The target was a bacterial DUF433 domain-containing protein. Its site combined a partly hydrophobic helical surface with loops bearing basic and aromatic side chains.

Target sequence: MDFQGRITINPSVRFGKPCVRGTRLTVGDVLGFLASGMGEAELLEDFPQLSHDDVLACLAYAADRERLLLSLTTAA

Starting nanobody (VHH) sequence: QVQLVESGGGLVQAGGSLRLSCAASGFTNDYYLVAWFRRAPGKEREFVAAIIWRVGSTFYTDSVKGRFTISRDHAKNTVSLQMNSLRPEDTAVYYCAALDLKELTPEENYYWGQGTRVTVSA

The two are predicted to dock like this:
Amino acid sequence: MDFQGRITINPSVRFGKPCVRGTRLTVGDVLGFLASGMGEAELLEDFPQLSHDDVLACLAYAADRERLLLSLTTAA
Amino acid sequence: QVQLVESGGGLVQAGGSLRLSCAASGFTNDYYLVAWFRRAPGKEREFVAAIIWRVGSTFYTDSVKGRFTISRDHAKNTVSLQMNSLRPEDTAVYYCAALDLKELTPEENYYWGQGTRVTVSA
Repeated sequence: MDFQGRITINPSVRFGKPCVRGTRLTVGDVLGFLASGMGEAELLEDFPQLSHDDVLACLAYAADRERLLLSLTTAA
Repeated sequence: QVQLVESGGGLVQAGGSLRLSCAASGFTNDYYLVAWFRRAPGKEREFVAAIIWRVGSTFYTDSVKGRFTISRDHAKNTVSLQMNSLRPEDTAVYYCAALDLKELTPEENYYWGQGTRVTVSA
């Protein structure tokens, strides 16, 4: 599923993990940087092709996956 | 230039352990993904494990989860792969590789080490 066309899955990039479109940064990478205590401003400065909307897309992707995972766990 | 030199390969019995080391130099920023790949005889190179240099986030292929642990040491500029509960199917040449995550194109231009051979006997 594409989050407004910002998250792509390509088997040849990062082993098919979801990435920010046009980059080799996975959703997991972006969220992992933030989870380590890095601020979004620092992240966007260090990765100038990323935008705030790309970070929101990563969060939305992860939130959707968390809801789906809970549904699959309880439906089992 | 990024240079990667692997060590620690060898012969070990099934159920045993080995620790591989990758000495890294030439990193131009803190946003490298450092990975181990392996190539078994007659097979394509496959991903094993990776760590993001800056933050220590780790990734593993399913077949090694719980058995292999990747770690990094900033002081020594090394990435290590602790391989426990080894199986004959882990036999391969293991390659250290690095990917510059600040290069924001999707094309994956890894830097590669020369490899270190691991043989797991039954």

Residues were numbered sequentially along each chain, not by an antibody scheme. All structures and binding outcomes were predictions, with no measurements behind them.

In the starting model, the binder's CDR1 and CDR2 loops met the surface around target Phe33, its framework covered target Phe15, and CDR3 lay around target Arg24. Each variant introduced one or more swaps into the incumbent, the best binder so far.

## Variant 1

Leu99Glu/Pro106Gln/Glu107Asp/Glu108Val altered CDR3. Leu99 and Glu107 had engaged target Arg24, Pro106 target Val13 and Gly22, and Glu108 target Val13 and Arg14. The variant ranked lower than the starting design and was dropped. Glu99 gained a salt bridge to target Arg24 and Gln106 a hydrogen bond to target Thr23, but binder positions 100, 107 and 108 lost hydrogen bonds, which may have outweighed those gains.

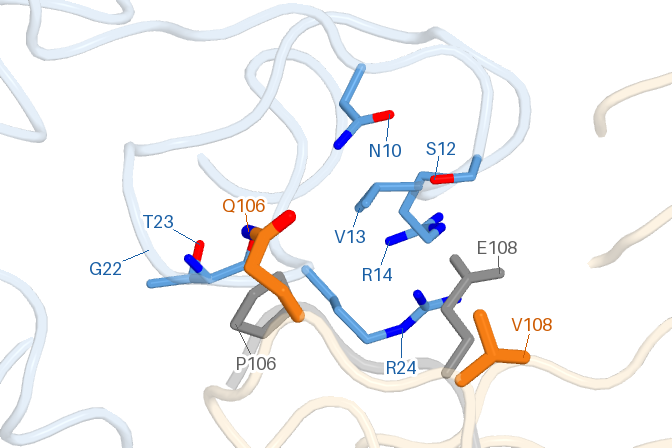
Pro106Gln/Glu108Val near target Val13, Arg14 and Thr23, with old side chains gray, new ones orange and target residues blue. Each close-up shows one of several predicted models, with close polar atoms joined by dashes; a bond that most other predictions lack is treated as absent in the text.

## Variant 2

Leu104Lys replaced a CDR3 leucine that lay against target Thr23, Leu25, Phe47 and Gln49. The swap was predicted to improve binding and was carried forward. Of those partners, lysine kept only Gln49, to which the binder's Glu103 backbone also shifted its hydrogen bond from target Arg24. The loop may have settled more favorably, though the contacts did not clearly explain the gain.

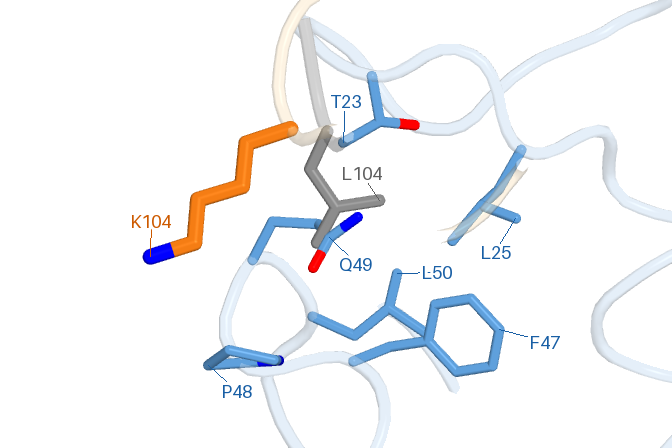
Leu104Lys beside target Thr23, Leu25, Phe47 and Gln49.

## Variant 3

Val55Trp enlarged a CDR2 residue that touched target Phe33 and Ser36. It scored far below the incumbent. No reliable binding pose emerged, possibly because the indole was too bulky to fit against the helix.

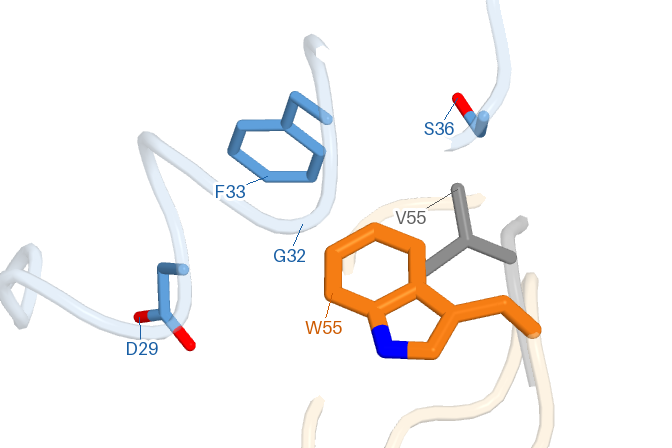
Val55Trp near target Gly32, Phe33 and Ser36.

## Variant 4

Glu108Phe replaced a CDR3 glutamate that contacted target Val13 and Arg14 and hydrogen-bonded to the latter's backbone. The calculation strongly disfavored it. Phenylalanine retained only the Val13 contact, suggesting that a nonpolar ring could not make up for the lost hydrogen bond.

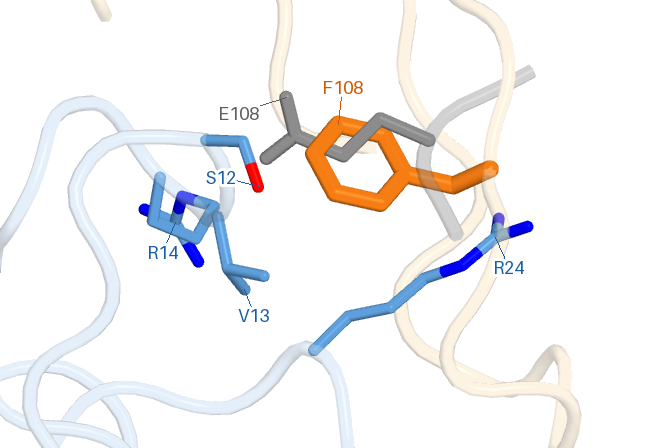
Glu108Phe beside target Val13 and Arg14.

## Variant 5

Tyr31His/Val55Asn/Lys102Leu/Thr105Asp spanned all three CDRs. Tyr31 had touched target Phe33, Met38, Asp46 and Phe47, and Val55 target Phe33 and Ser36. Lys102 had hydrogen-bonded to target Asp46 and Gln49, and Thr105 to target Arg24. The combination ranked far lower. The binder could not be placed with confidence, and no single swap could be blamed.

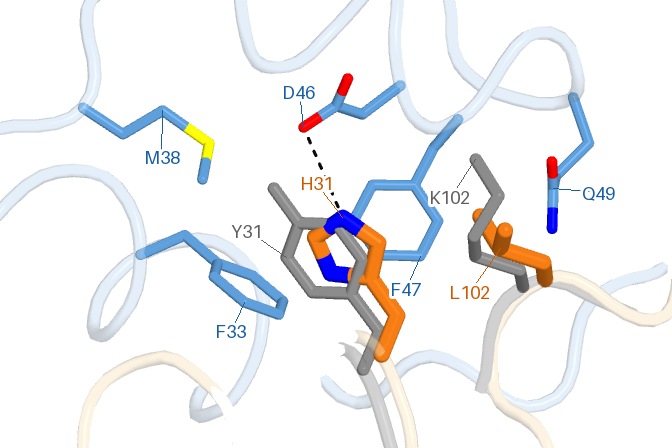
Tyr31His/Lys102Leu near target Phe33, Asp46, Phe47 and Gln49.

## Variant 6

Tyr31Asp removed the CDR1 ring that sat among target Phe33, Met38 and Phe47 and hydrogen-bonded to target Asp46. It was predicted to destabilize the complex severely. The model gave no dependable pose; aspartate probably left the hydrophobic patch uncovered while bringing a like charge near Asp46.

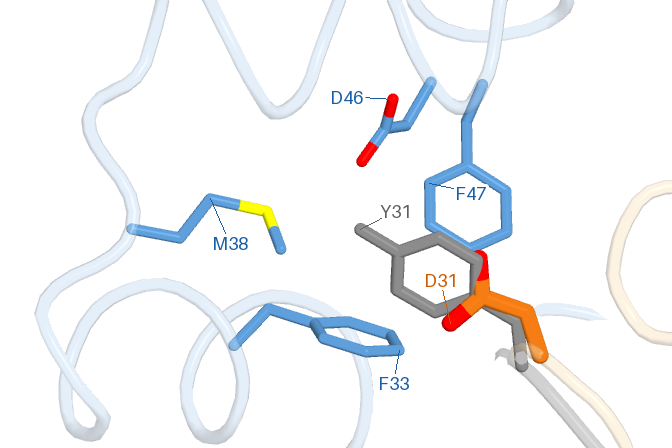
Tyr31Asp among target Phe33, Met38, Asp46 and Phe47.

## Variant 7

Asn109Ile changed a CDR3 residue that only grazed target Arg24. The variant scored below the incumbent, which remained the Leu104Lys design. Isoleucine found no lasting contact with the target, so it may have added hydrophobic surface with nothing to bury it against.

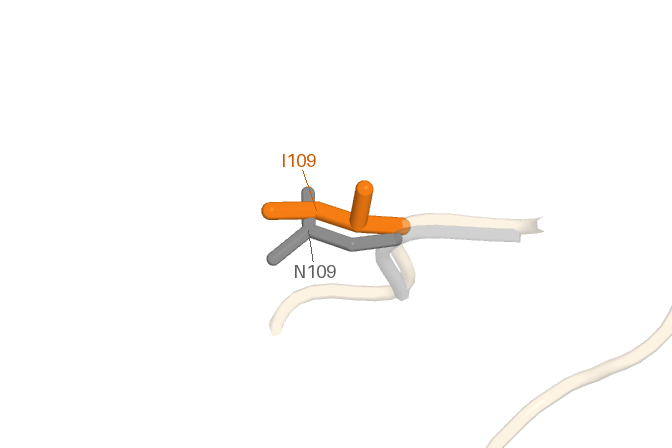
Asn109Ile, with no target residue close enough to be drawn.

## Variant 8

Leu33Gln placed an amide in CDR1, where leucine had brushed target Arg14. The calculation favored this swap, and it joined Leu104Lys in the incumbent. Gln33 hydrogen-bonded to Arg14, and binder Arg54 gained contact with target Phe33, although some contacts elsewhere lapsed. A hydrogen-bond acceptor probably suited the target's arginine better than a hydrocarbon did.

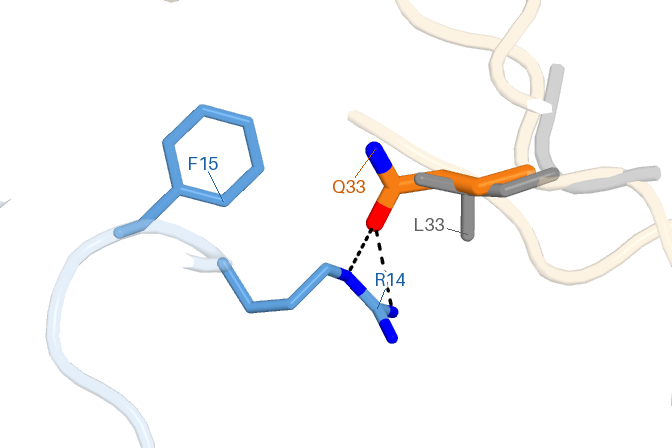
Leu33Gln beside target Arg14 and Phe15.

## Variant 9

Arg54Tyr/Val55Asp/Ser57Phe/Asn109Asp altered CDR2 and CDR3. Arg54 had rested on target Phe33 and Met38, and Val55 on target Phe33, while Ser57 and Asn109 had no persistent partner. The variant ranked higher and became the incumbent. Tyr54 and Asp55 kept their predecessors' contacts, Phe57 made no steady one, and Asp109 formed a salt bridge with target Arg24. That charge pair plausibly helped, but this variant could not separate the contributions.

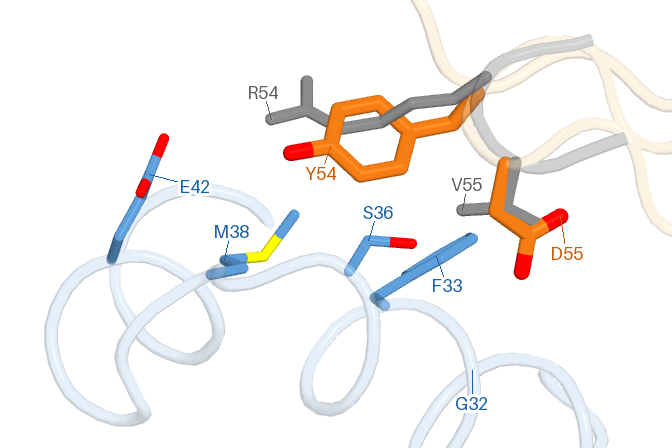
Arg54Tyr/Val55Asp near target Phe33, Ser36 and Met38.

## Variant 10

Leu101Met exchanged a CDR3 leucine that by then leaned on target Arg14. It was predicted to impair binding. Methionine reached target Leu25, Asp29 and Phe33 instead, perhaps fitting less snugly than the branched, less flexible leucine.

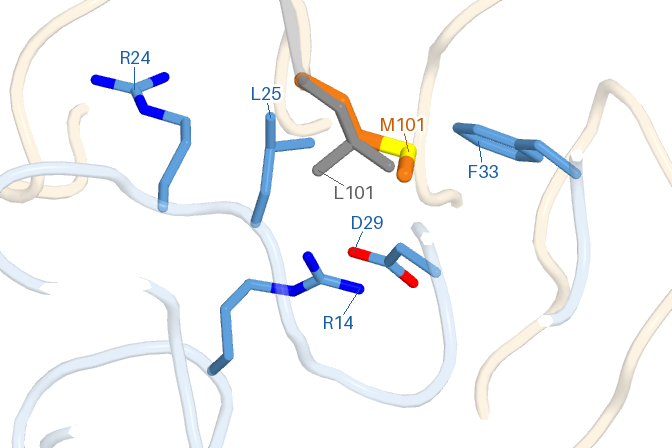
Leu101Met among target Arg14, Leu25, Asp29 and Phe33.

## Variant 11

Tyr54Arg restored the original CDR2 residue where tyrosine lay against target Phe33 and Met38. The reversion ranked lower. Arginine touched the same residues, suggesting that an aromatic ring matched this hydrophobic surface better and had contributed to the gain in variant 9.

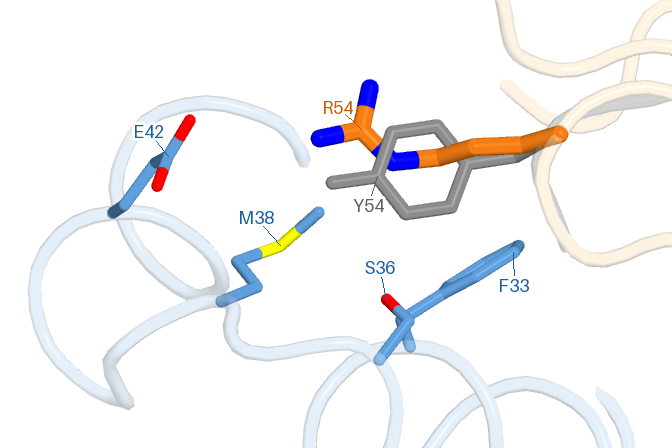
Tyr54Arg beside target Phe33 and Met38.

## Variant 12

Leu101Glu put an acid in place of the leucine adjoining target Arg14. This variant scored far below the incumbent. Despite the nearby positive charge, no credible pose was found, possibly because partly burying a carboxylate cost too much.

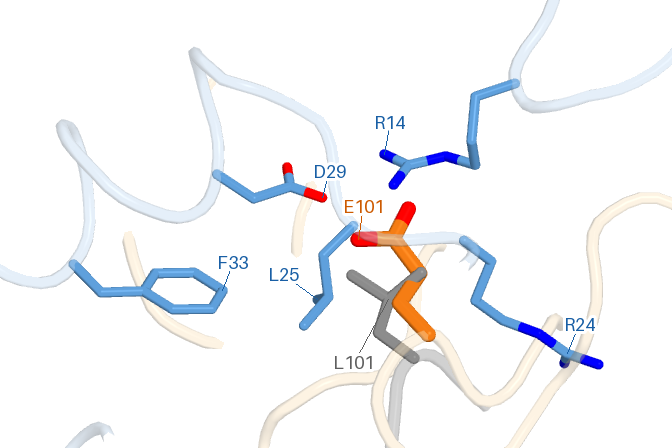
Leu101Glu laid onto the earlier design's pose, near target Arg14, Leu25 and Asp29.

## Variant 13

Phe59Trp/Glu103Asp/Lys104Asn/Glu108Phe changed CDR2 and CDR3. Phe59 had contacted target Phe15 and Lys17, Glu103 target Arg24, Lys104 target Gln49, and Glu108 target Val13 and Arg14. The set was heavily disfavored by the calculation. The first three positions kept their partners, but Phe108 again lacked the hydrogen bond to target Arg14. Binder Pro106 also lost its packing and Asp109 its salt bridge, suggesting a wider disturbance of CDR3.

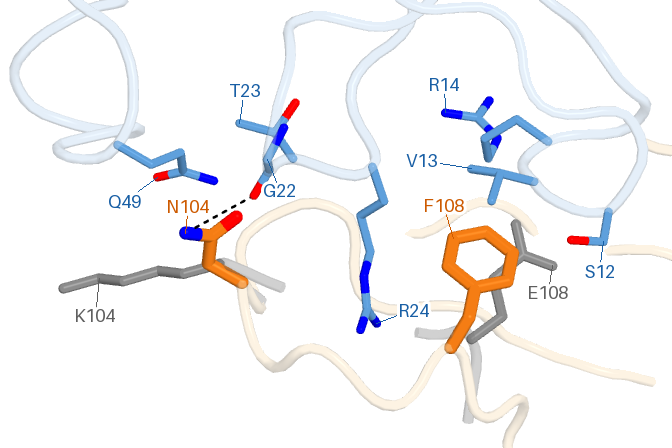
Lys104Asn/Glu108Phe near target Val13, Arg14, Arg24 and Gln49.

## Variant 14

Tyr31His, now alone, shrank the ring that touched target Phe33, Met38, Asp46 and Phe47. It was predicted to impair binding greatly. Histidine kept the Asp46 hydrogen bond and the Phe47 contact but lost Phe33 and Met38, implying that tyrosine's hydrophobic reach mattered.

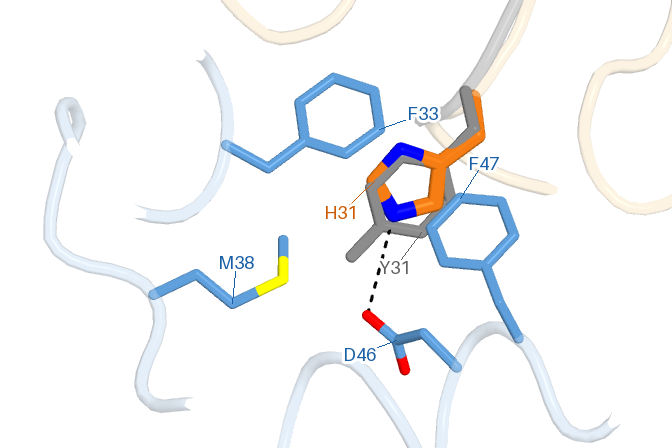
Tyr31His among target Phe33, Met38, Asp46 and Phe47.

## Variant 15

Tyr54Arg/Asp55Asn/Lys102Leu/Pro106Ser replaced two CDR2 residues lying on target Phe33 and two in CDR3. Lys102 had engaged target Asp46, Phe47 and Gln49, and Pro106 target Val13 and Gly22. The variant ranked far lower, and its placement was unresolved. It shared Asn55 and Leu102 with variant 5, but neither was tested alone.

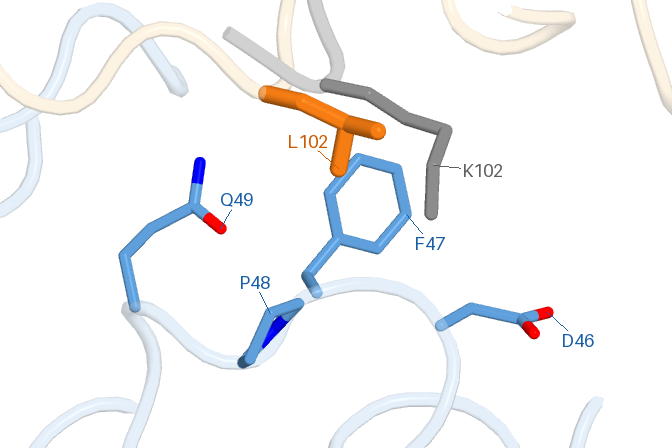
Lys102Leu beside target Asp46, Phe47 and Gln49.

## Variant 16

Asp55Glu/Phe59Met/Glu103Tyr/Thr105Val again involved CDR2 and CDR3. Asp55 had touched target Phe33, Phe59 target Phe15 and Lys17, and both Glu103 and Thr105 target Arg24. Together the swaps were predicted to destabilize the complex substantially. Without a trustworthy pose, the cause could not be traced.

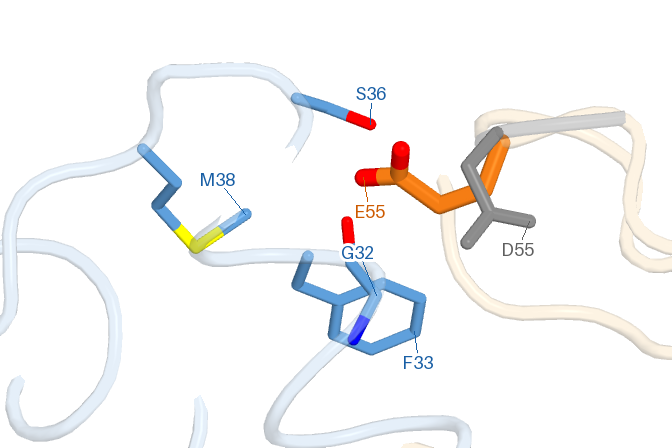
Asp55Glu laid onto the earlier design's pose, near target Phe33 and Ser36.

## Final design and target preferences

Variant 9 was the best overall, carrying Leu33Gln/Arg54Tyr/Val55Asp/Ser57Phe/Leu104Lys/Asn109Asp. It ranked far higher than the start, and its interface was predicted with confidence.

Final sequence: QVQLVESGGGLVQAGGSLRLSCAASGFTNDYYQVAWFRRAPGKEREFVAAIIWYDGFTFYTDSVKGRFTISRDHAKNTVSLQMNSLRPEDTAVYYCAALDLKEKTPEEDYYWGQGTRVTVSA

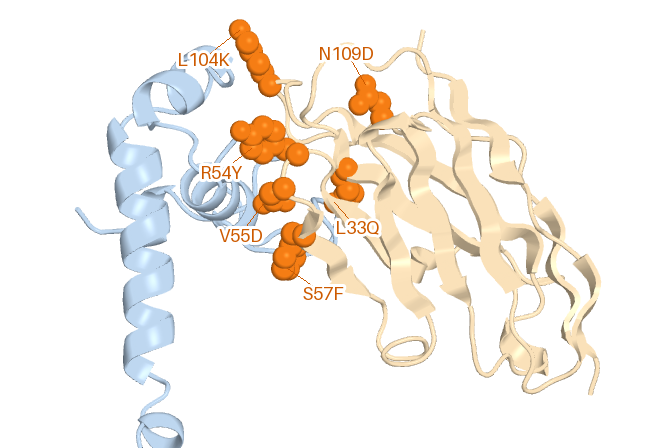
The final complex, with the target pale blue, the binder pale orange and side chains that differ from the start as orange spheres.

The predictions favored tyrosines at binder positions 31 and 54, covering target Phe33 and Met38. At the target's basic loops they favored polar or acidic partners: Gln33 and Glu108 for target Arg14, and probably Asp109, never tested alone, for target Arg24. Leucine was preferred at binder position 101, and lysine over leucine at 104. Binder Phe37, Phe47 and Phe59 on target Phe15, Lys102 beside target Asp46, and CDR3 backbone hydrogen bonds to target Arg24 also supported the modelled interface, though their contributions were not isolated.

The calculations argued against smaller residues at binder position 31, arginine at 54, tryptophan at 55, methionine or glutamate at 101, and hydrophobic replacements at 108 or 109.